The starting design was a helical minibinder of 77 residues, modelled against a bacterial acyl dehydratase.

Target sequence: MTRVVRLDELPGLVGQELGVSRWHELTQATVDQFAAATGDHQWIHVDPRRAAAESPWGAPVAHGLLTLGLLPSMITDAVTVDGVDVIVNKGFDKVRLANPVLVGARVRGAVRLASARQRPRGFHEVGLTVTVEVDGQPGTALKAETIFLYHQAAVLAPGCEGAHA

Starting binder sequence: GFAALKAEFDRVVEQMRQLPDDPQRAARLRQYLAALRRLAAELARLPDSPEVRDLAGKVKRNIPYVKHQLIMEAEKQ

A model of the two together, with the target as the first chain:
């Protein structure tokens, strides 16, 4: 379901939904790996027995920042931009962690192109709005207004298009 | 059976998505909570299968979501 667009097409697509990612499952193993990587070992995430007994949700929840960390993968699922050799995460204008995501849930992101403008040295500043939903649950888990820099790949001689490294 | 329980779950989720912010919201959330608890109990009686486990997980995760929504409604009062 990945939409493929050329970099030079982006300005004409501003305001459009570019696609929706595949489902991503937030397993306890994934949450534990995120805790290990970041040092955020709060019991509501990594202690399922205690979370079941004591947390407001009666179950472990994924880190909100883990869900946010999935956005590049969700964007790549939804849309591929041809003519780009590197994508740099510049930041966010806005992030809302609207609802918790319980461990075991599946999430996916709907990606809308909010803006596209050319920058110096072959960069294009691309604003993407990502709305994350939970499979079988109402409401939005996360909404983010992301800013990415797409670097234009060098133009190659004819017949070399598949040789990018 | 499973098909009937899945159809009921899908209706409850859709109704929750469309739930207006009006004075009857808390009462409707309590109805959905009761329906979700019944669905969980019914699913627990079915033979184990990947489909039953998947739906039971979704039902189970919606219960604390609705309870949280009810707490937020009570705090508005």

Structures and outcomes alike were computed, with each verdict resting on a predicted interface and none on an experiment.

The binder sat mostly on target loops. From helix 1, Phe9 and Val13 met target Gly136, Met16 and Arg17 met Pro138, and Arg17 hydrogen-bonded to the Gln137 backbone. From helix 3, Asn62 hydrogen-bonded to the Gly136 backbone and Tyr65 covered Gln137 and Pro138. Binder Asp54 and Lys58 formed salt bridges with target Arg106 and Asp135, respectively, while binder Arg61 lay across target Leu102 and binder Pro64 rested against Trp57 and Leu102. This design served as the first reference, the running best against which candidates were compared.

## Candidate 1: position 13

What histidine in place of Val13 did, basically, was sharply reduce predicted binding. The valine on helix 1 had sat against target Gly136, and with histidine the binder could not be placed reliably. Contact with a glycine means a close approach to backbone, which may have left little room for a larger, polar ring.

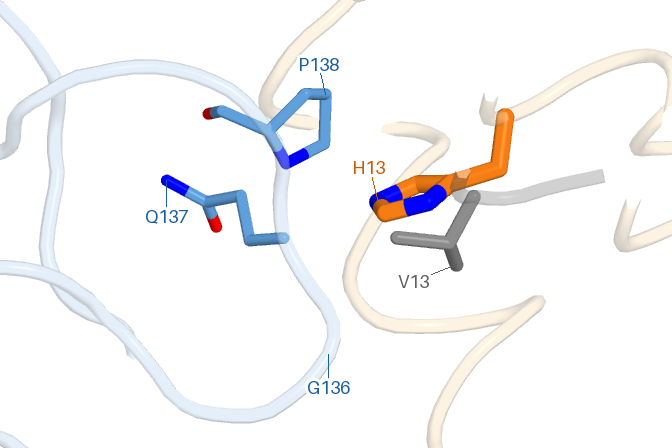
Histidine (orange) in place of binder Val13 (gray), with target Gly136, Gln137 and Pro138 in blue. The close-ups each come from a single predicted structure, whose polar contacts are dashed; the text counts only contacts that most of the models share.

## Candidate 2: position 62

The predicted outcome of histidine in place of Asn62 was a large loss of target engagement. The asparagine had hydrogen-bonded to the backbone of target Gly136 and leaned against Gln137. No dependable arrangement emerged for histidine, whose rigid ring may have been unable to reproduce the fit of the small amide.

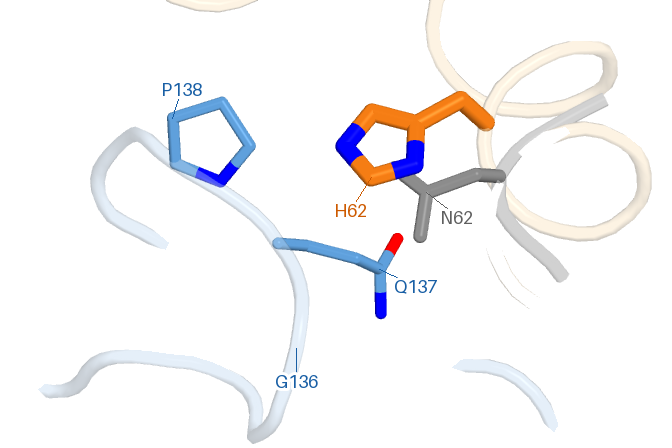
Histidine in place of binder Asn62, with target Gly136, Gln137 and Pro138.

## Candidate 3: position 65

Phenylalanine in place of Tyr65 seemed to leave predicted affinity about intact. The ring still covered target Gln137 and Pro138, and it also reached Asn99. This suggested that the aromatic surface did the work here and the hydroxyl was dispensable. The reference kept its tyrosine.

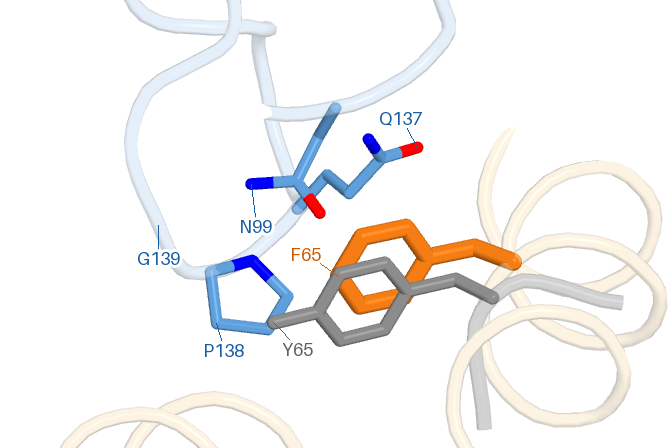
Phenylalanine in place of binder Tyr65, with target Asn99, Gln137 and Pro138.

## Candidate 4: position 71

What methionine in place of Ile71 did was boost predicted binding. Neither side chain, late in helix 3, made a consistent contact with the target, so the contacts did not explain the gain. The candidate became the reference, carrying Met71 forward.

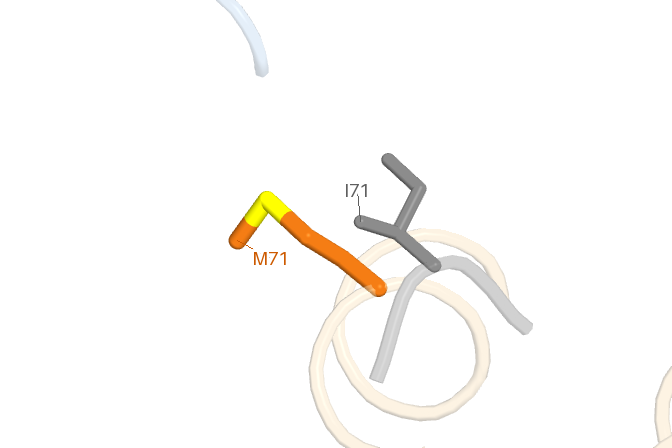
Methionine in place of binder Ile71, with no target residue near enough to be drawn.

## Candidate 5: position 61

For asparagine in place of Arg61, the computed outcome was a loss of engagement. The long arginine had stretched across target Leu102, Gly104 and Ala105, whereas asparagine reached only Leu102. Target Gly136 also gained contact with binder Lys58 and lost it with Val13. In this setting, the reduced coverage may have gone uncompensated. The reference was unchanged.

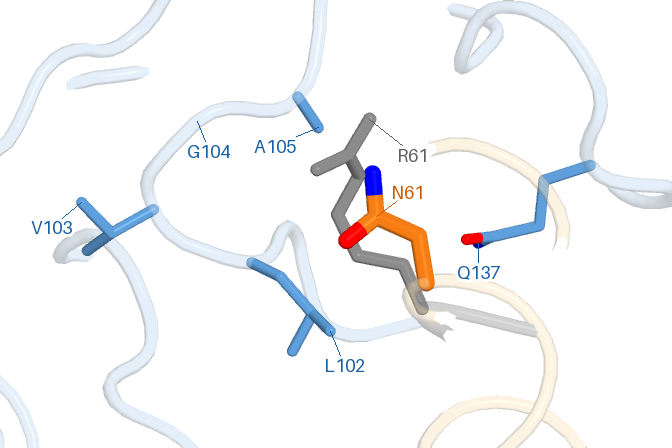
Asparagine in place of binder Arg61, with target Leu102, Gly104 and Ala105.

## Candidate 6: position 58

Serine in place of Lys58 appeared to diminish predicted affinity greatly. Although close to the like charge of target Arg106, the lysine had lain against Asp135 and formed a salt bridge with it. The serine candidate gave no trustworthy placement, plausibly because a short, neutral side chain could supply neither the reach nor the charge.

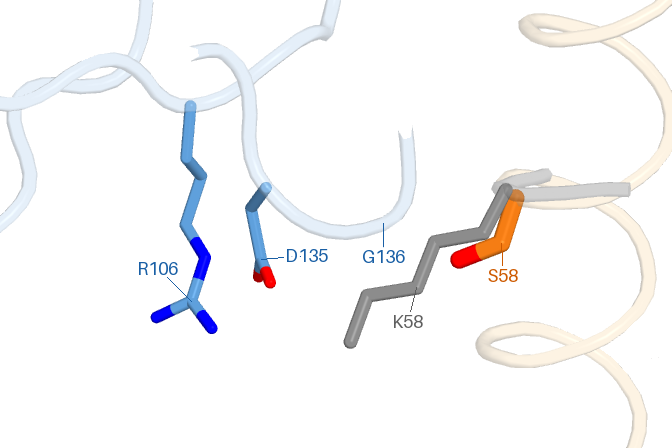
Serine in place of binder Lys58, with target Arg106, Asp135 and Gly136.

## Candidate 7: positions 13 and 54

Together, leucine in place of Val13 and glutamate in place of Asp54 cut predicted binding severely. Leucine extended the contact from target Gly136 to Gln137 and Pro138, while glutamate lost the salt bridge to Arg106 despite keeping the negative charge. The longer side chains may have crowded the loop or misplaced the carboxylate, but their effects could not be separated. Neither was kept.

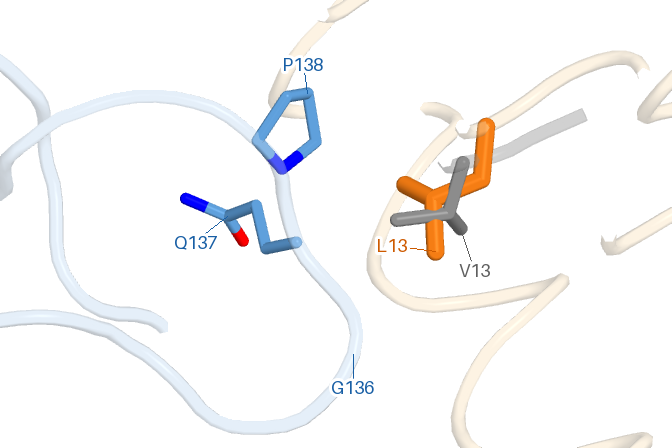
Leucine in place of binder Val13, with target Gly136, Gln137 and Pro138.

## Candidate 8: positions 9 and 61

The modelled outcome of tyrosine in place of Phe9 and methionine in place of Arg61 was a large loss of engagement. Phe9 had met target Gly136, and Arg61 had covered Leu102, Gly104 and Ala105. The new complex was too uncertain for its contacts to be read. Either an added hydroxyl near the loop or the loss of arginine's polar end could have been responsible.

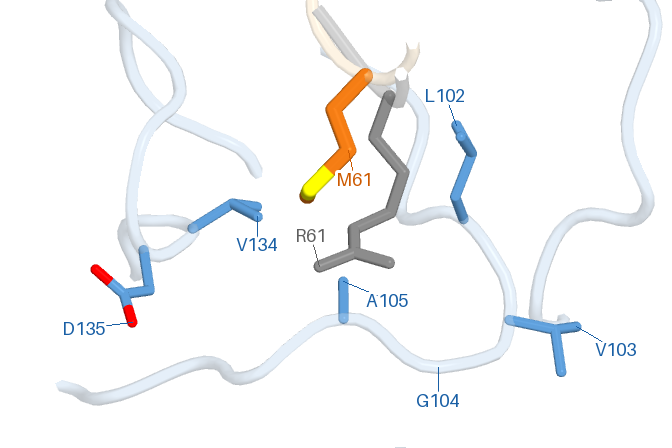
Methionine in place of binder Arg61, with target Leu102, Gly104 and Ala105.

## Candidate 9: positions 64 and 72

Alanine in place of Pro64, with glutamate in place of Met72, seemed to enhance predicted affinity. Alanine retained proline's contacts with target Trp57 and Leu102, and glutamate grazed Ala98, where methionine had made no lasting contact. Nearby, binder His68 gained a hydrogen bond to target Trp57 and contact with Asn99, and binder Met71 reached Pro56. Binder Val13 drew away from Gly136.

Proline lacks the backbone NH that a helix uses for hydrogen bonding, so its removal may have let helix 3 settle against the target, although neither replacement was tested alone. Both entered the new reference.

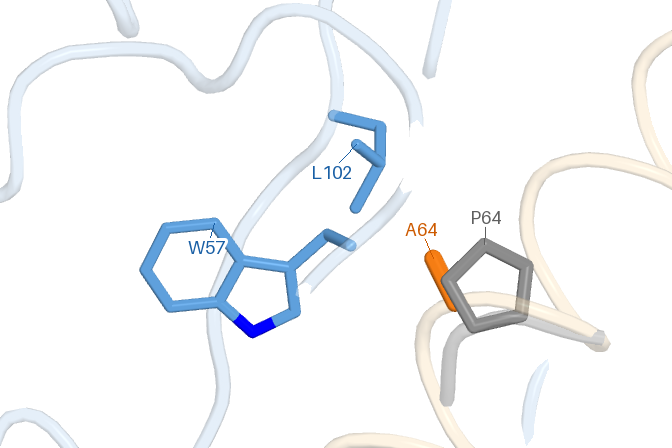
Alanine in place of binder Pro64, with target Trp57 and Leu102.

## Candidate 10: positions 64 and 68

Glycine in place of Ala64 and tryptophan in place of His68 basically left predicted binding as it was. Glycine only brushed target Trp57 and Leu102. Tryptophan gave up histidine's hydrogen bond to Trp57 and its contact with Asn99, lying against Pro56, Trp57 and Pro100. Elsewhere in the binder, Val13 regained target Gly136, while Asn62 and Met71 lost their respective contacts with Gln137 and Trp57. The broad ring may have offset the losses. The reference stayed the same.

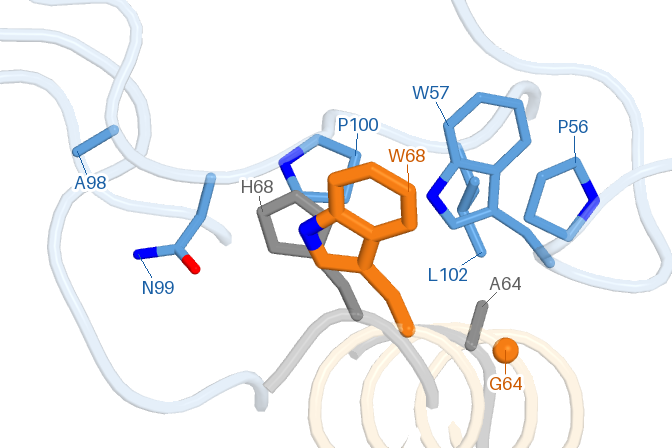
Tryptophan in place of binder His68 and glycine in place of Ala64, with target Pro56, Trp57, Pro100 and Leu102.

## Candidate 11: positions 61 and 62

With isoleucine in place of Arg61 and glutamine in place of Asn62, the outcome was a steep fall in predicted engagement. The original pair had spanned target Leu102, Gly104, Ala105, Gly136 and Gln137, and the new pair yielded no reliable binding position. Glutamine's extra carbon may have displaced the amide from the Gly136 backbone, but the branched isoleucine could also have contributed.

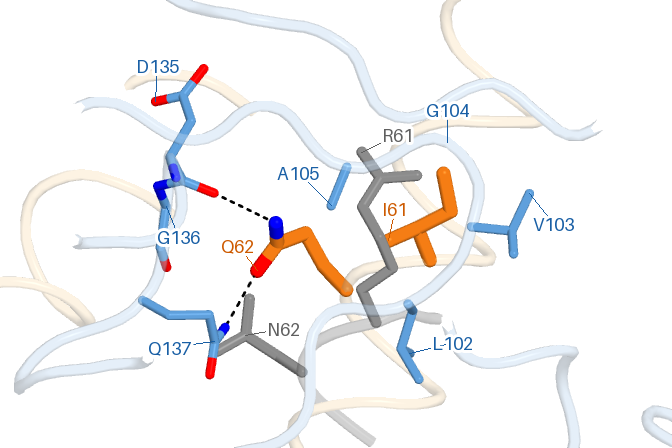
Isoleucine in place of binder Arg61 and glutamine in place of Asn62, with target Leu102, Ala105, Gly136 and Gln137.

## Candidate 12: position 62

Threonine in place of Asn62 seemed to diminish computed affinity by a wide margin. It preserved the hydrogen bond to the target Gly136 backbone but lost contact with Gln137, and binder Arg17 lost its hydrogen bond to the Gln137 backbone. Taken with the histidine and glutamine candidates, this suggested that asparagine's size and shape mattered as well as its ability to hydrogen-bond. Asn62 remained.

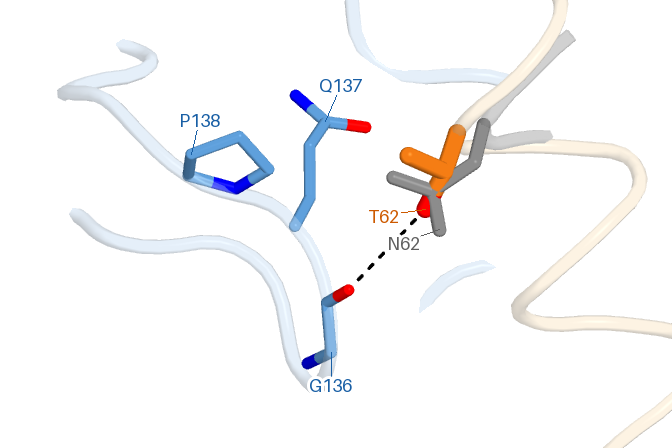
Threonine in place of binder Asn62, with target Gly136, Gln137 and Pro138.

## Candidate 13: position 61

What asparagine in place of Arg61 did, now alongside Ala64 and Glu72, was boost predicted binding. As in candidate 5, it kept target Leu102 and gave up Gly104 and Ala105. This time, however, binder His68 gained a hydrogen bond to the backbone of target Ala98. Perhaps the shorter side chain allowed a better seating of helix 3 that became available only after the replacements at 64 and 72. The candidate became the reference.

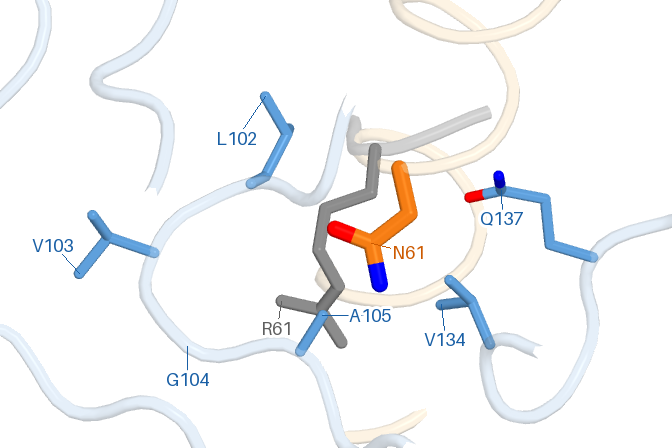
Asparagine in place of binder Arg61, with target Leu102, Gly104, Ala105 and Val134.

## Candidate 14: positions 17 and 71

The predicted outcome of valine in place of Arg17 and alanine in place of Met71 was a loss of engagement. Valine still met target Pro138, but alanine fell short of Pro56 and Trp57, both of which methionine had reached. Binder Lys67 also lost Trp57, while Lys58 gained close contact with target Asp135. Uncovering the nonpolar patch was a plausible cost, though the valine may have shared the blame. Neither replacement was retained.

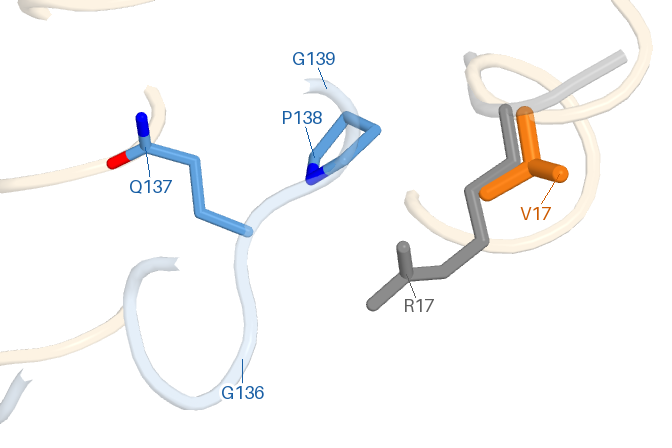
Valine in place of binder Arg17, with target Gln137, Pro138 and Gly139.

## Candidate 15: position 17

Methionine in place of Arg17 appeared to lower predicted affinity. Both side chains rested against target Pro138, so the contacts left the loss unexplained. Arginine's charge or polarity may have helped, an idea also consistent with the valine candidate. The reference kept Arg17.

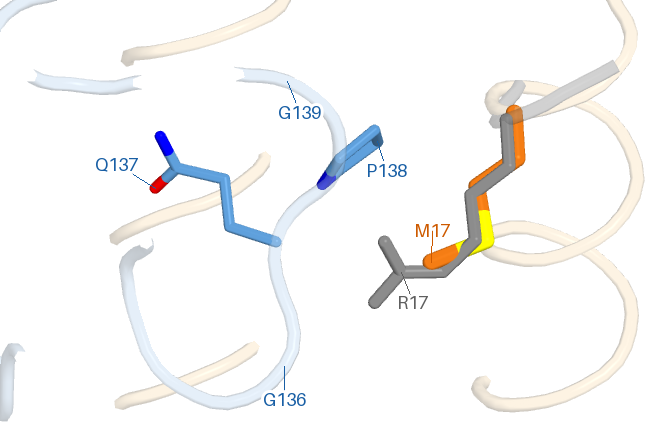
Methionine in place of binder Arg17, with target Gln137, Pro138 and Gly139.

## Candidate 16: position 68

What tryptophan in place of His68 did on its own was reduce predicted binding. It maintained the hydrogen bond to the target Ala98 backbone and the contacts with Asn99 and Pro100, but touched Trp57 without hydrogen-bonding to it. Binder Lys67 and Met71 both lost Trp57, and Met71 lost Pro56. The bulky ring may have displaced its neighbours. Its tolerance in candidate 10 could have reflected room left by Gly64, although position 61 also differed. His68 stayed.

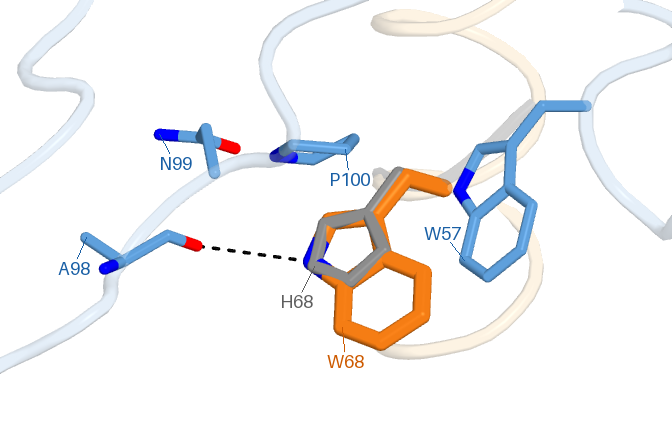
Tryptophan in place of binder His68, with target Trp57, Ala98, Asn99 and Pro100.

## The final design

Candidate 13 was the best overall, with a confidently modelled interface and predicted binding far better than that of the start. It carried asparagine in place of Arg61, alanine in place of Pro64, methionine in place of Ile71 and glutamate in place of Met72.

Final binder sequence: GFAALKAEFDRVVEQMRQLPDDPQRAARLRQYLAALRRLAAELARLPDSPEVRDLAGKVKNNIAYVKHQLMEEAEKQ

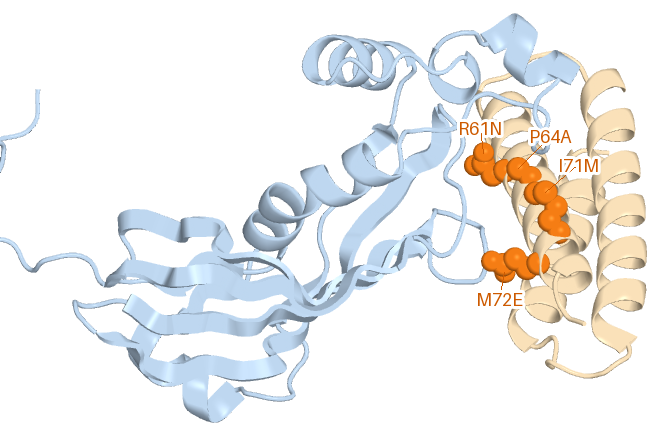
The whole final complex, with the target in pale blue, the binder in pale orange and the side chains that differ from the start as orange spheres.

## What the predictions favored

The predictions favored a close fit around the target loop from Asp135 to Pro138. On the binder, that meant asparagine at 62 for the Gly136 backbone, lysine at 58 for Asp135, and aspartate at 54 for the neighbouring Arg106. Either tyrosine or phenylalanine served at 65. On helix 1, a compact valine was preferred at 13, and arginine at 17 joined Met16 against target Pro138.

Farther along helix 3, the favored binder covered target Pro56, Trp57 and Leu102 with a small alanine at 64 and a flexible, nonpolar methionine at 71, supported by Lys60 and Lys67. Histidine at 68 hydrogen-bonded to target Trp57 and Ala98, and binder Gln69 to Asn99. Asparagine at 61 was favored only once Ala64 and Glu72 were present.

The predictions argued against histidine at 13, methionine at 17, serine at 58, histidine or threonine at 62, and tryptophan alone at 68. They also disfavored Leu13 with Glu54, Tyr9 with Met61, Ile61 with Gln62, and Val17 with Ala71, though each of these was judged only as a pair.